# Binder surface on the NECAP PHear domain: rounds of replacement

The binder covered a greasy, phenylalanine-rich helical face of the target, bordered by loops that offered polar groups and exposed backbone. The target was a fungal NECAP PHear domain-containing protein; NECAP proteins take part in clathrin-mediated endocytosis. All structures and outcomes below came from a structure prediction model, not from an assay.

Target sequence: MMNAVADDEFESVLWIARECYVYRLPPRTSSAGYKAAEWGDMEAFLWKGRLRILERGSENDPTNSTKCFIRLEDADTGELFANCPYTLDGKSVEPVLDSSRYYVIRVEDATTGQRAFLGMGFPERSDSFDFNVALQDWTKFSFTEFFIFSFCS

Starting binder sequence: DDEEEEFIIKMFKEQFDFLIEKYKAVKKLIKEYKDDEKIKKIAKKFFEILESMFESYVKRFKKEMDEYGSDEIKEILEEFEEEFEEAENQ

Backbone model:
């Protein structure tokens, strides 16, 4: 397992969704964005499990910066299905054009660094909203720490 | 429904206000240290990040508000866009 936390690292859970659904993406048909309606029958999902947003940092990092990960995990065992490193620019998570409950996420293999795109959705709109809030909260914190380090040190 | 809409507006307003505040703070630093090449380089990185964050927030706000269909929300978004443009031009 390449996801073990190093001795000088800490990991915090920022948010949890009990249930999320994953879909295969068809070839992109428009530069404007993605439409969940093009993913087929929503009841025919590729995978179902839980989603956790994690913050990982190092006590030895003078910037006090952290990294944010969106982990898709088996609900019963916690086994990792997919990992989405989240970035300050927000580009690893893109909302779809035709729904407030669905996203395209950029997942990455921790060992090889290879990337893929998956459709992802929540059963309730409130879960989707809280997902955005958690990501925005980390983004504000991360930007603030980066600003302080850059201009106050 | 109206309460949920108000909560969503408040949340996004706080995020947009944060971006505008930070944009103005970086502009102020550039004016104070205009001959400092280190400050100019760092500030360029911050402007690129802030612009990307703003674009991301606009997309998410539009998605959240399309399901409510409120004309008030469209006016609010236009107001935020104007404020950000003003911050960029100062």
């Amino acid at each position: 397992m390449m996801n073990a936390v190093a001795d000088d690292e800490f990991e915090s859970v920022l948010w949890i969704a009990r249930e999320c659904y994953v879909y295969r993406l068809p070839p992109r048909t428009s530069s404007a964005g993605y439409k969940a309606a093009e993913w087929g029958d929503m009841e025919a999902f590729l995978w179902k499990g839980r989603l956790r947003i994690l913050e990982r940092g190092s006590e030895n990092d003078p910037t006090n910066s952290t990294k944010c990960f969106i982990r898709l995990e088996d609900a019963d065992t916690g086994e990792l299905f997919a990992n989405c490193p989240y970035t300050l620019d927000g580009k690893s998570v893109e909302p779809v054009l035709d729904s407030s409950r669905y996203y395209v996420i950029r997942v990455e293999d921790a060992t090889t660094g290879q990337r893929a795109f998956l459709g992802m959705g929540f059963p309730e709109r409130s879960d989707s909203f809280d997902f955005n809030v958690a990501l925005q909260d980390w983004t504000k914190f991360s930007f603030t720490e980066f600003f302080i380090f850059s201009f106050c040190s | 429904d109206d309460e949920e809409e108000e909560f969503i507006i408040k949340m996004f307003k706080e995020q947009f206000d944060f971006l505008i505040e930070k944009y103005k703070a970086v502009k102020k630093l550039i004016k104070e240290y205009k001959d400092d090449e280190k400050i100019k380089k760092i500030a360029k990185k911050f402007f690129e990040i802030l612009e990307s964050m703003f674009e991301s927030y606009v997309k998410r706000f539009k998605k959240e508000m399309d399901e409510y269909g409120s004309d008030e929300i469209k006016e609010i978004l236009e107001e935020f866009e104007e404020e950000f443009e003003e911050a960029e031009n100062q």

On the target, F129, F143, F146, F147 and F151 supplied most of the greasy surface, with Q136, T139 and K140 among them. R125 added a positive charge at one end, and the loops around D89 and V96 to S100 formed the rim. Two helices of the binder lay against this surface. In helix 1, F7, M11, F18 and V26 faced the phenylalanines. In helix 2, F46, I49, L50 and M53 did the same, while R60, K63, E64 and E67 reached polar partners.

In each round, one or more replacements were made in the parent sequence, meaning the best design so far.

## Round 1: F46->Q

F46 sat in the middle of binder helix 2, against target residues F143, F146, F147, S150 and F151. The replacement exchanged its aromatic ring for a polar amide.

Change: F46->Q. Effect on the binder's predicted hold on the target: looser. The parent sequence stayed as it was. The model settled on no trustworthy interface, so Q46 had no contacts to read. A likely reason is that a polar amide is poorly suited to a cluster of phenylalanines.

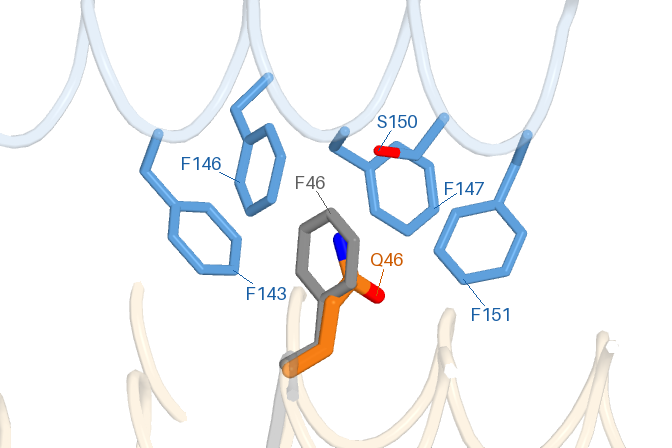
Close-up of F46->Q, with the old side chain in gray, the new one in orange and target residues F143, F146, F147, S150 and F151 in blue. In every panel, a dashed line is a polar contact in that particular model; the text goes by what most predictions agree on, which may be fewer bonds.

## Round 2: F18->L

F18, in binder helix 1, lay against the target's K140 and F143. Leucine is also greasy, but it has no aromatic ring.

F18->L left the binder a weaker binder, by prediction, and F18 was kept. The placement of the variant was too uncertain to say what L18 touched. Losing the flat aromatic ring beside F143 and K140 may have cost more than leucine's greasiness could repay.

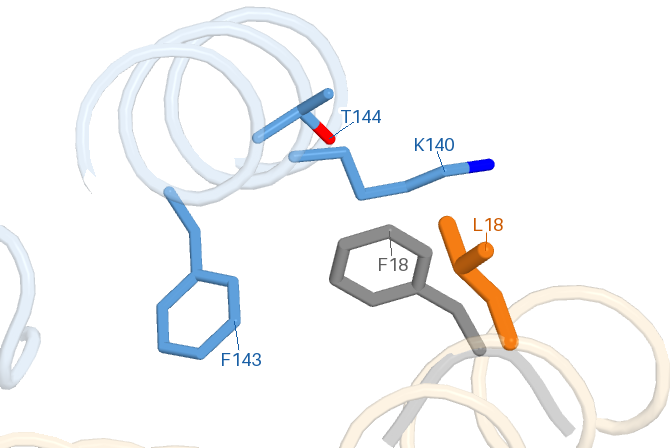
Close-up of F18->L beside target residues K140, F143 and T144.

## Round 3: E64->T

E64, late in binder helix 2, paired with the target's R125 in two ways: its side chain formed a salt bridge, and its backbone formed an H-bond. Threonine is smaller and uncharged.

The E64->T variant was predicted to engage the target less strongly than the running best did, so E64 remained. No dependable contacts could be assigned to T64. The probable loss is the negative charge that had faced R125.

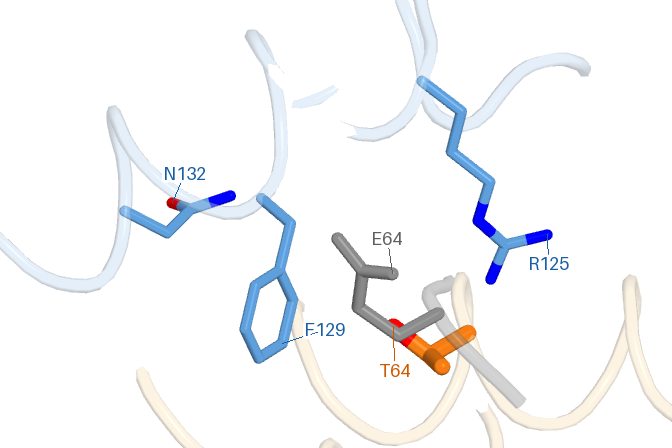
Close-up of E64->T beside target residues R125, F129 and N132.

## Round 4: M53->L

M53, in binder helix 2, touched the target's T139 and F143. Leucine kept the site greasy with a shorter, branched side chain.

Predicted binding verdict, M53->L in the binder: improved. L53 entered the parent sequence. It touched D89 and T139 rather than T139 and F143, and the neighboring I49 no longer touched F146. This contact list is no richer than the old one, so it does not explain the gain.

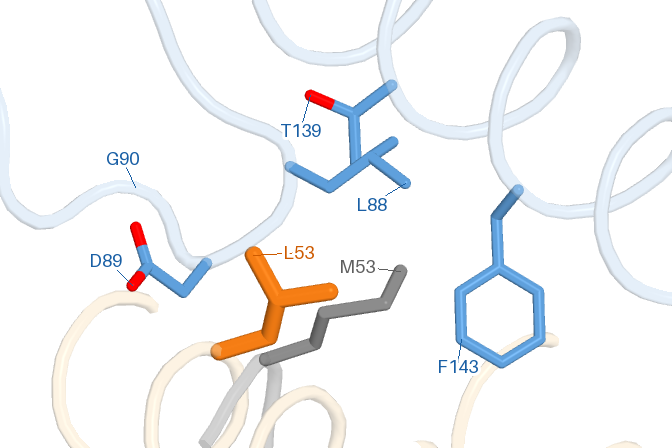
Close-up of M53->L beside target residues L88, D89, G90, T139 and F143.

## Round 5: A25->Y

A25, in binder helix 1, was a small residue resting on the target's F147. Tyrosine brought a large ring and a hydroxyl to the same place.

Carrying A25->Y, the binder formed a predicted interaction with the target that was far weaker than that of the running best. A25 was retained. The model could not place the variant reliably, leaving Y25 without a clear partner. The simplest inference is bulk: there may have been too little room for a large side chain.

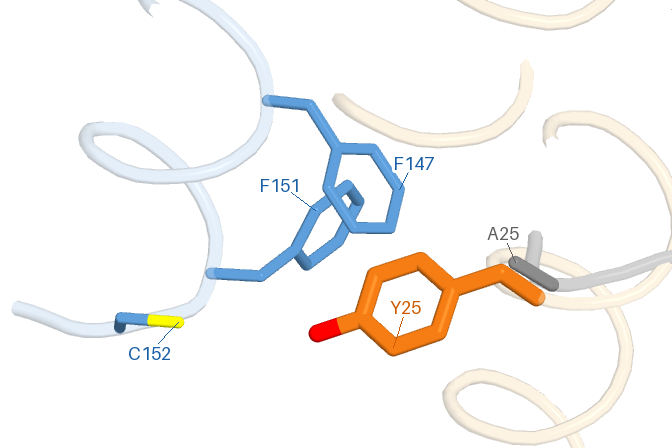
Close-up of A25->Y beside target residues F147, F151 and C152.

## Round 6: E64->S

This round returned to E64, whose side chain still formed a salt bridge with the target's R125 in the current parent. Serine is small, polar and uncharged.

As for E64->S, the binder ended up binding much worse in the prediction, and E64 stayed again. Where S64 would sit was left unresolved. As with threonine, the replacement removed the negative charge opposite R125, which probably mattered.

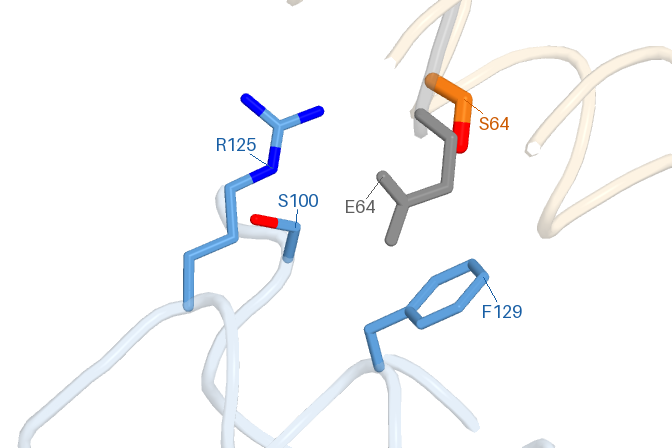
Close-up of E64->S beside target residues S100, R125 and F129.

## Round 7: F46->A

F46 still touched F143, F146, F147, S150 and F151 on the target. This time its large ring was cut back to alanine's single methyl group.

Change: F46->A. Effect on the binder's predicted hold on the target: tighter. A46 was carried forward. It touched only F143, but other binder residues gained contacts: V26 with F151, I42 with S150, and K63 with S100. Alanine, unlike glutamine, is apolar, and its small size may have let the surrounding residues settle closer.

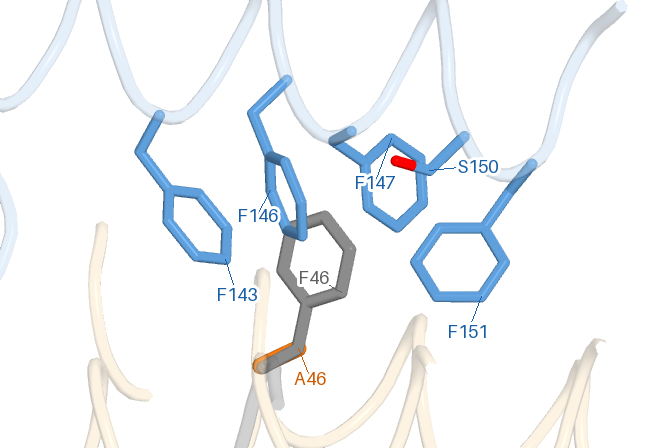
Close-up of F46->A beside target residues F143, F146, F147, S150 and F151.

## Round 8: F18->Y

F18 again lay against the target's K140 and F143. Tyrosine retained the aromatic ring and added a hydroxyl.

F18->Y left the binder a much weaker binder, by prediction, so the parent sequence did not change. Y18 could not be assigned a believable position. Since the ring itself was preserved, the added polar group is the likeliest source of trouble beside F143.

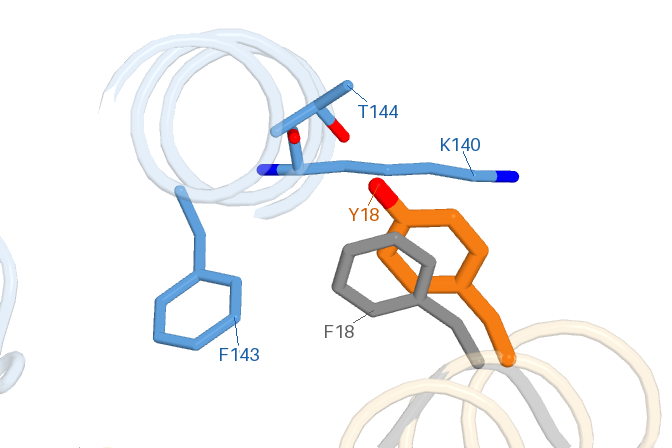
Close-up of F18->Y beside target residues K140, F143 and T144.

## Round 9: R60->Y + E64->F + E67->R

These three binder positions lay toward the end of helix 2. R60 touched the target's P95 and formed an H-bond with N132, E64 rested on F129, and E67 touched R125 and formed a salt bridge with it.

The R60->Y + E64->F + E67->R variant was predicted to engage the target far less strongly than the running best did. None of the three was kept, and no reliable contacts emerged for them. E67->R set a positive charge near the positive R125, a plausible source of repulsion, but the three changes came together and their shares cannot be separated.

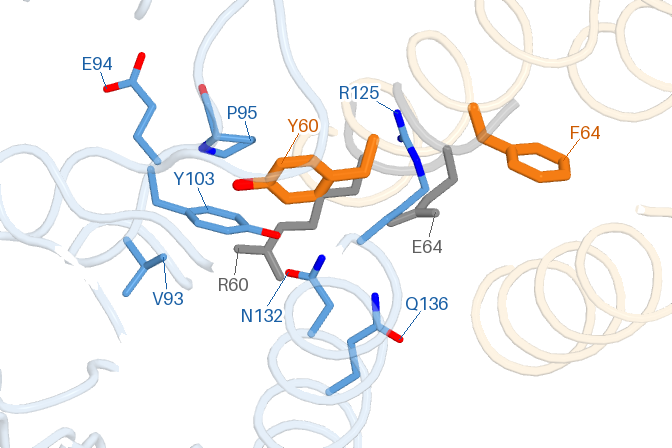
Close-up of R60->Y and E64->F from the triple replacement, beside target residues V93, E94, P95, Y103, R125, N132 and Q136.

## Round 10: A43->H

A43, in binder helix 2, made only slight contact with the target's F151. Histidine is larger and more polar.

Predicted binding verdict, A43->H in the binder: much worsened. A43 was kept. The variant gave no interface firm enough to show what H43 met. Added bulk, added polarity or both may have disturbed the packing near F151.

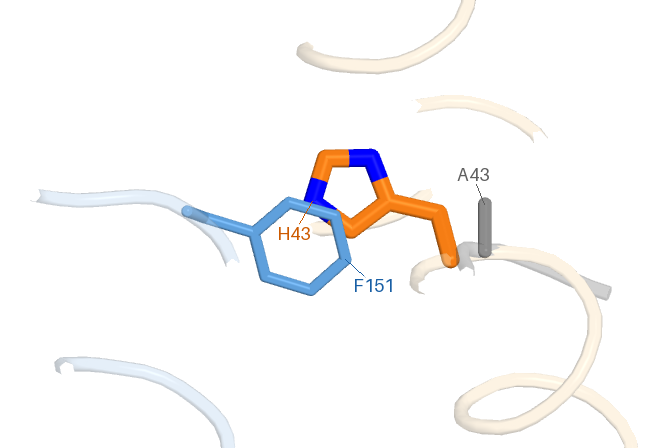
Close-up of A43->H beside target residue F151.

## Round 11: F18->T

F18 occupied the same place against the target's K140 and F143. Threonine was smaller than phenylalanine, more polar and without a ring.

Carrying F18->T, the binder formed a predicted interaction with the target that was weaker than that of the running best. F18 stayed in the parent. Here the binder settled in a different pose, with T18 against F141. Threonine probably offered too little greasy surface to hold the original arrangement.

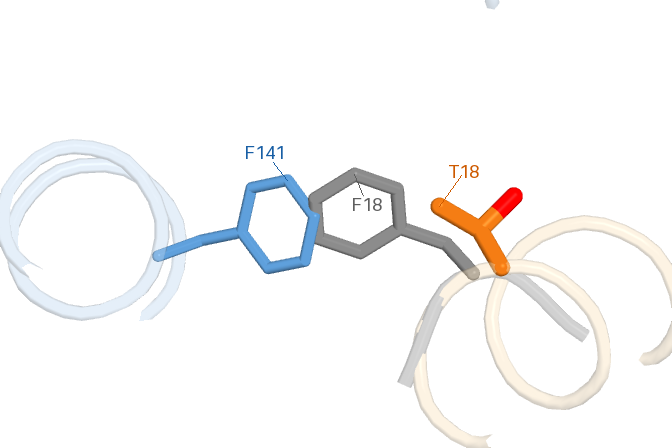
Close-up of F18->T beside target residue F141.

## Round 12: R60->Q

R60, in binder helix 2, touched the target's P95 and formed an H-bond with N132. Glutamine kept a polar side chain but gave up the positive charge.

As for R60->Q, the binder ended up binding better in the prediction, and Q60 joined the parent sequence. Q60 itself only grazed P95 and N132, so its own contacts do not account for the gain. Elsewhere in the binder, I42 and A46 both gained contact with F146, which may have helped.

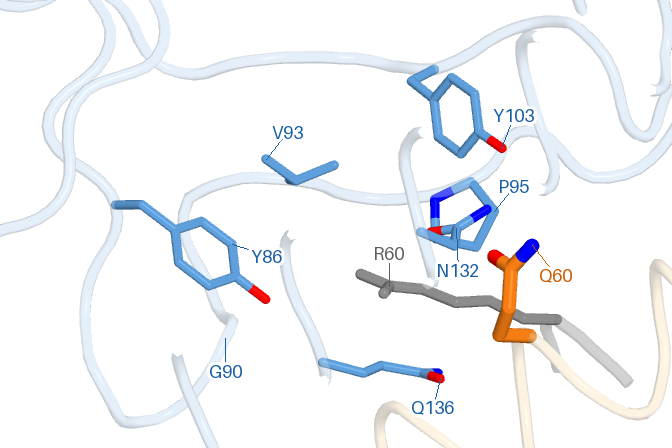
Close-up of R60->Q beside target residues Y86, G90, V93, P95, Y103, N132 and Q136.

## Round 13: L50->R

L50, in binder helix 2, rested on the target's F143. Arginine replaced a compact greasy side chain with a long, charged one.

Change: L50->R. Effect on the binder's predicted hold on the target: much looser. L50 was retained. No credible position was found for R50. Placing a charge where a greasy side chain had met F143 is the probable fault.

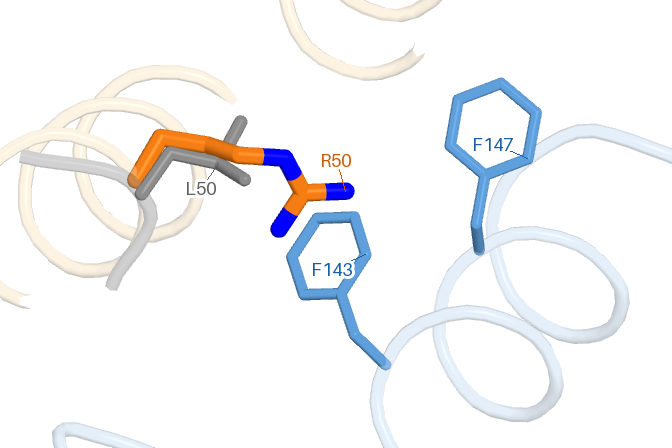
Close-up of L50->R beside target residues F143 and F147.

## Round 14: F7->Y + M11->L + S56->N

In binder helix 1, F7 touched the target's F129, and M11 touched F129 and V133. In helix 2, S56 had no steady contact with the target.

F7->Y + M11->L + S56->N left the binder a stronger binder, by prediction, and all three entered the parent sequence. Y7 and L11 both touched F129, though L11 lost V133. The side chain of N56 formed H-bonds to the backbone of G90 and V93. Beyond the replaced positions, I49 gained D89 and E64 gained F129, while Y68 lost R125. The new H-bonds are an attractive explanation, but no round tested these replacements separately.

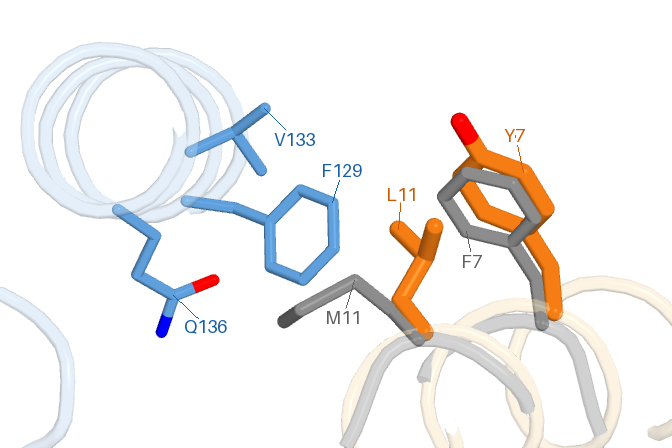
Close-up of F7->Y and M11->L from the triple replacement, beside target residues F129, V133 and Q136.

## Round 15: I42->N + Y57->A + Q60->E

All three positions were in binder helix 2. I42 touched the target's F146, S150 and F151; Y57 touched Q136; Q60 touched N132 and formed an H-bond with Q136.

The I42->N + Y57->A + Q60->E variant was predicted to engage the target about as strongly as the running best did, and the parent sequence was left unchanged. N42 kept S150 and F151 and formed an H-bond to the backbone of S150. A57 had no steady partner, and E60 touched P95 and N132. Gains and losses may have offset one another, but the individual effects remain unknown.

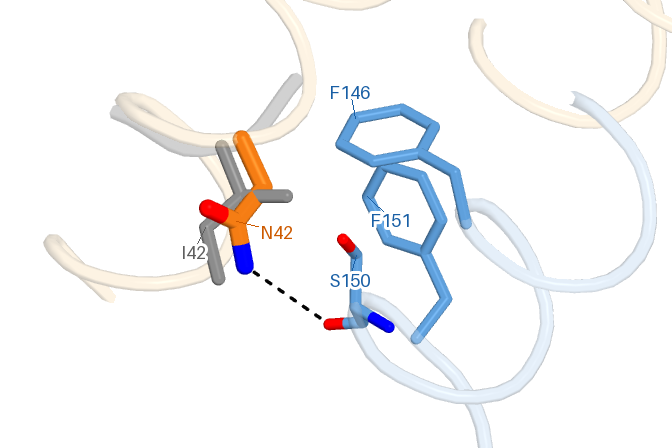
Close-up of I42->N from the triple replacement, beside target residues F146, S150 and F151.

## Round 16: K63->V

K63, in binder helix 2, lay along a target loop. It touched L97, S99 and S100, and its side chain formed H-bonds to the backbone of V96 and L97. Valine is greasy and cannot form such side-chain bonds.

Predicted binding verdict, K63->V in the binder: roughly steady. K63 stayed in the parent. V63 still touched L97, S99 and S100. Nearby, E67 gained H-bonds with S100 and K59 gained contact with P95, while E64 lost F129. The preserved packing and new neighboring contacts may have made up for the lost H-bonds.

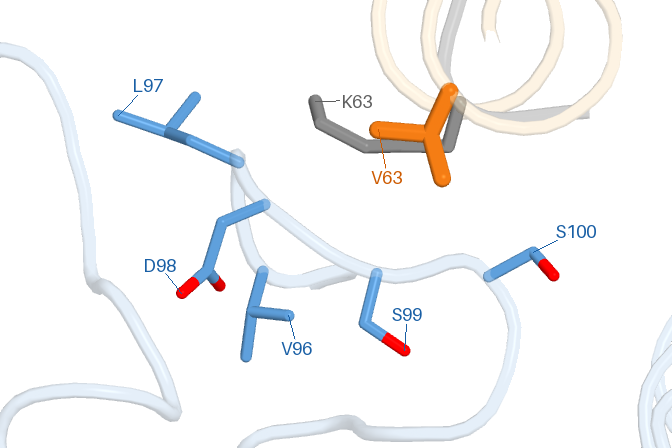
Close-up of K63->V beside target residues V96, L97, D98, S99 and S100.

## Round 17: Q15->Y

Q15, in binder helix 1, touched the target's Q136. Tyrosine offered a larger, aromatic side chain.

Carrying Q15->Y, the binder formed a predicted interaction with the target that was weaker than that of the running best, so Q15 remained. Y15 touched both Q136 and K140, and S52, N56 and K59 gained loop contacts. Against that, V26 lost F151, Y57 lost Q136, and Q60 lost its H-bond with Q136. Those losses may have outweighed the gains, though the contacts do not settle the matter.

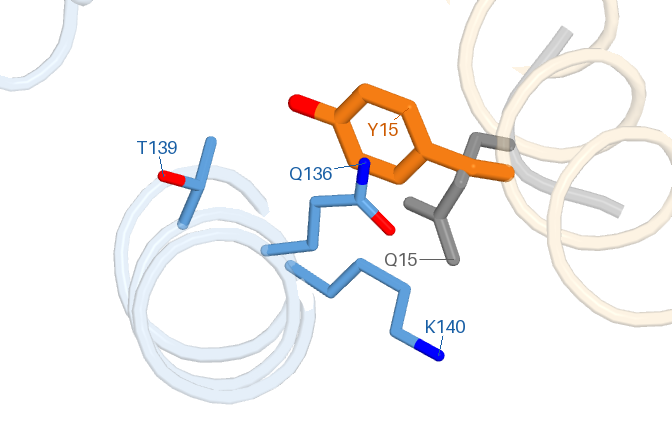
Close-up of Q15->Y beside target residues Q136, T139 and K140.

## The best design

The parent left standing was the sequence from round 14. It carried F7->Y, M11->L, F46->A, M53->L, S56->N and R60->Q, and was predicted to bind far better than the starting design.

Final binder sequence: DDEEEEYIIKLFKEQFDFLIEKYKAVKKLIKEYKDDEKIKKIAKKAFEILESLFENYVKQFKKEMDEYGSDEIKEILEEFEEEFEEAENQ

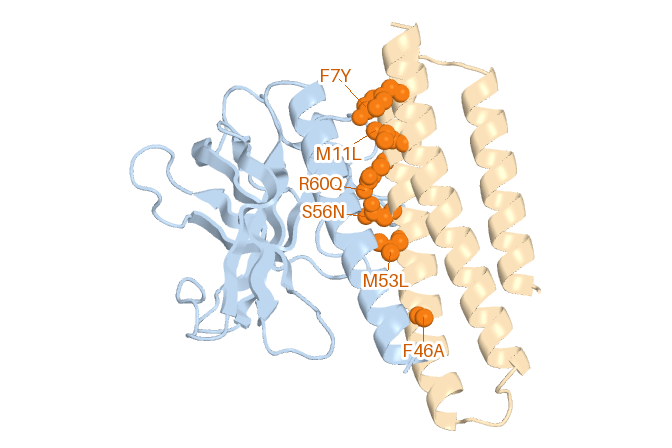
The whole final complex, with the target in pale blue, the binder in pale orange and the side chains that differ from the start as orange spheres.

## What this target wants from a binder

The predictions favor two greasy helices against the target's phenylalanines. At position 18, phenylalanine was preferred over leucine, tyrosine and threonine. Position 46 favored a small, apolar alanine: the larger phenylalanine was weaker, and polar glutamine was weaker still. Leucine suited position 53 better than methionine, and at 50 it was far better than arginine. Positions 25 and 43 favored alanine over the bulkier, more polar residues tried there.

Around this core, the predictions favor specific polar partners. E64 should keep its negative charge near R125, since both serine and threonine weakened the design. Glutamine was better than arginine at 60 and better than tyrosine at 15. Position 63 was more forgiving, with lysine and valine roughly equal. Y7, L11 and N56 worked as a set, so their separate worth is unknown; the same doubt covers the grouped changes at 42, 57 and 67.

The main things to avoid are charged or polar side chains pressed against the phenylalanines, and large side chains where alanine now sits at 25 and 43. More contact was not a reliable guide: A46 and Q60 touched less than the residues they replaced, yet both were predicted to improve binding.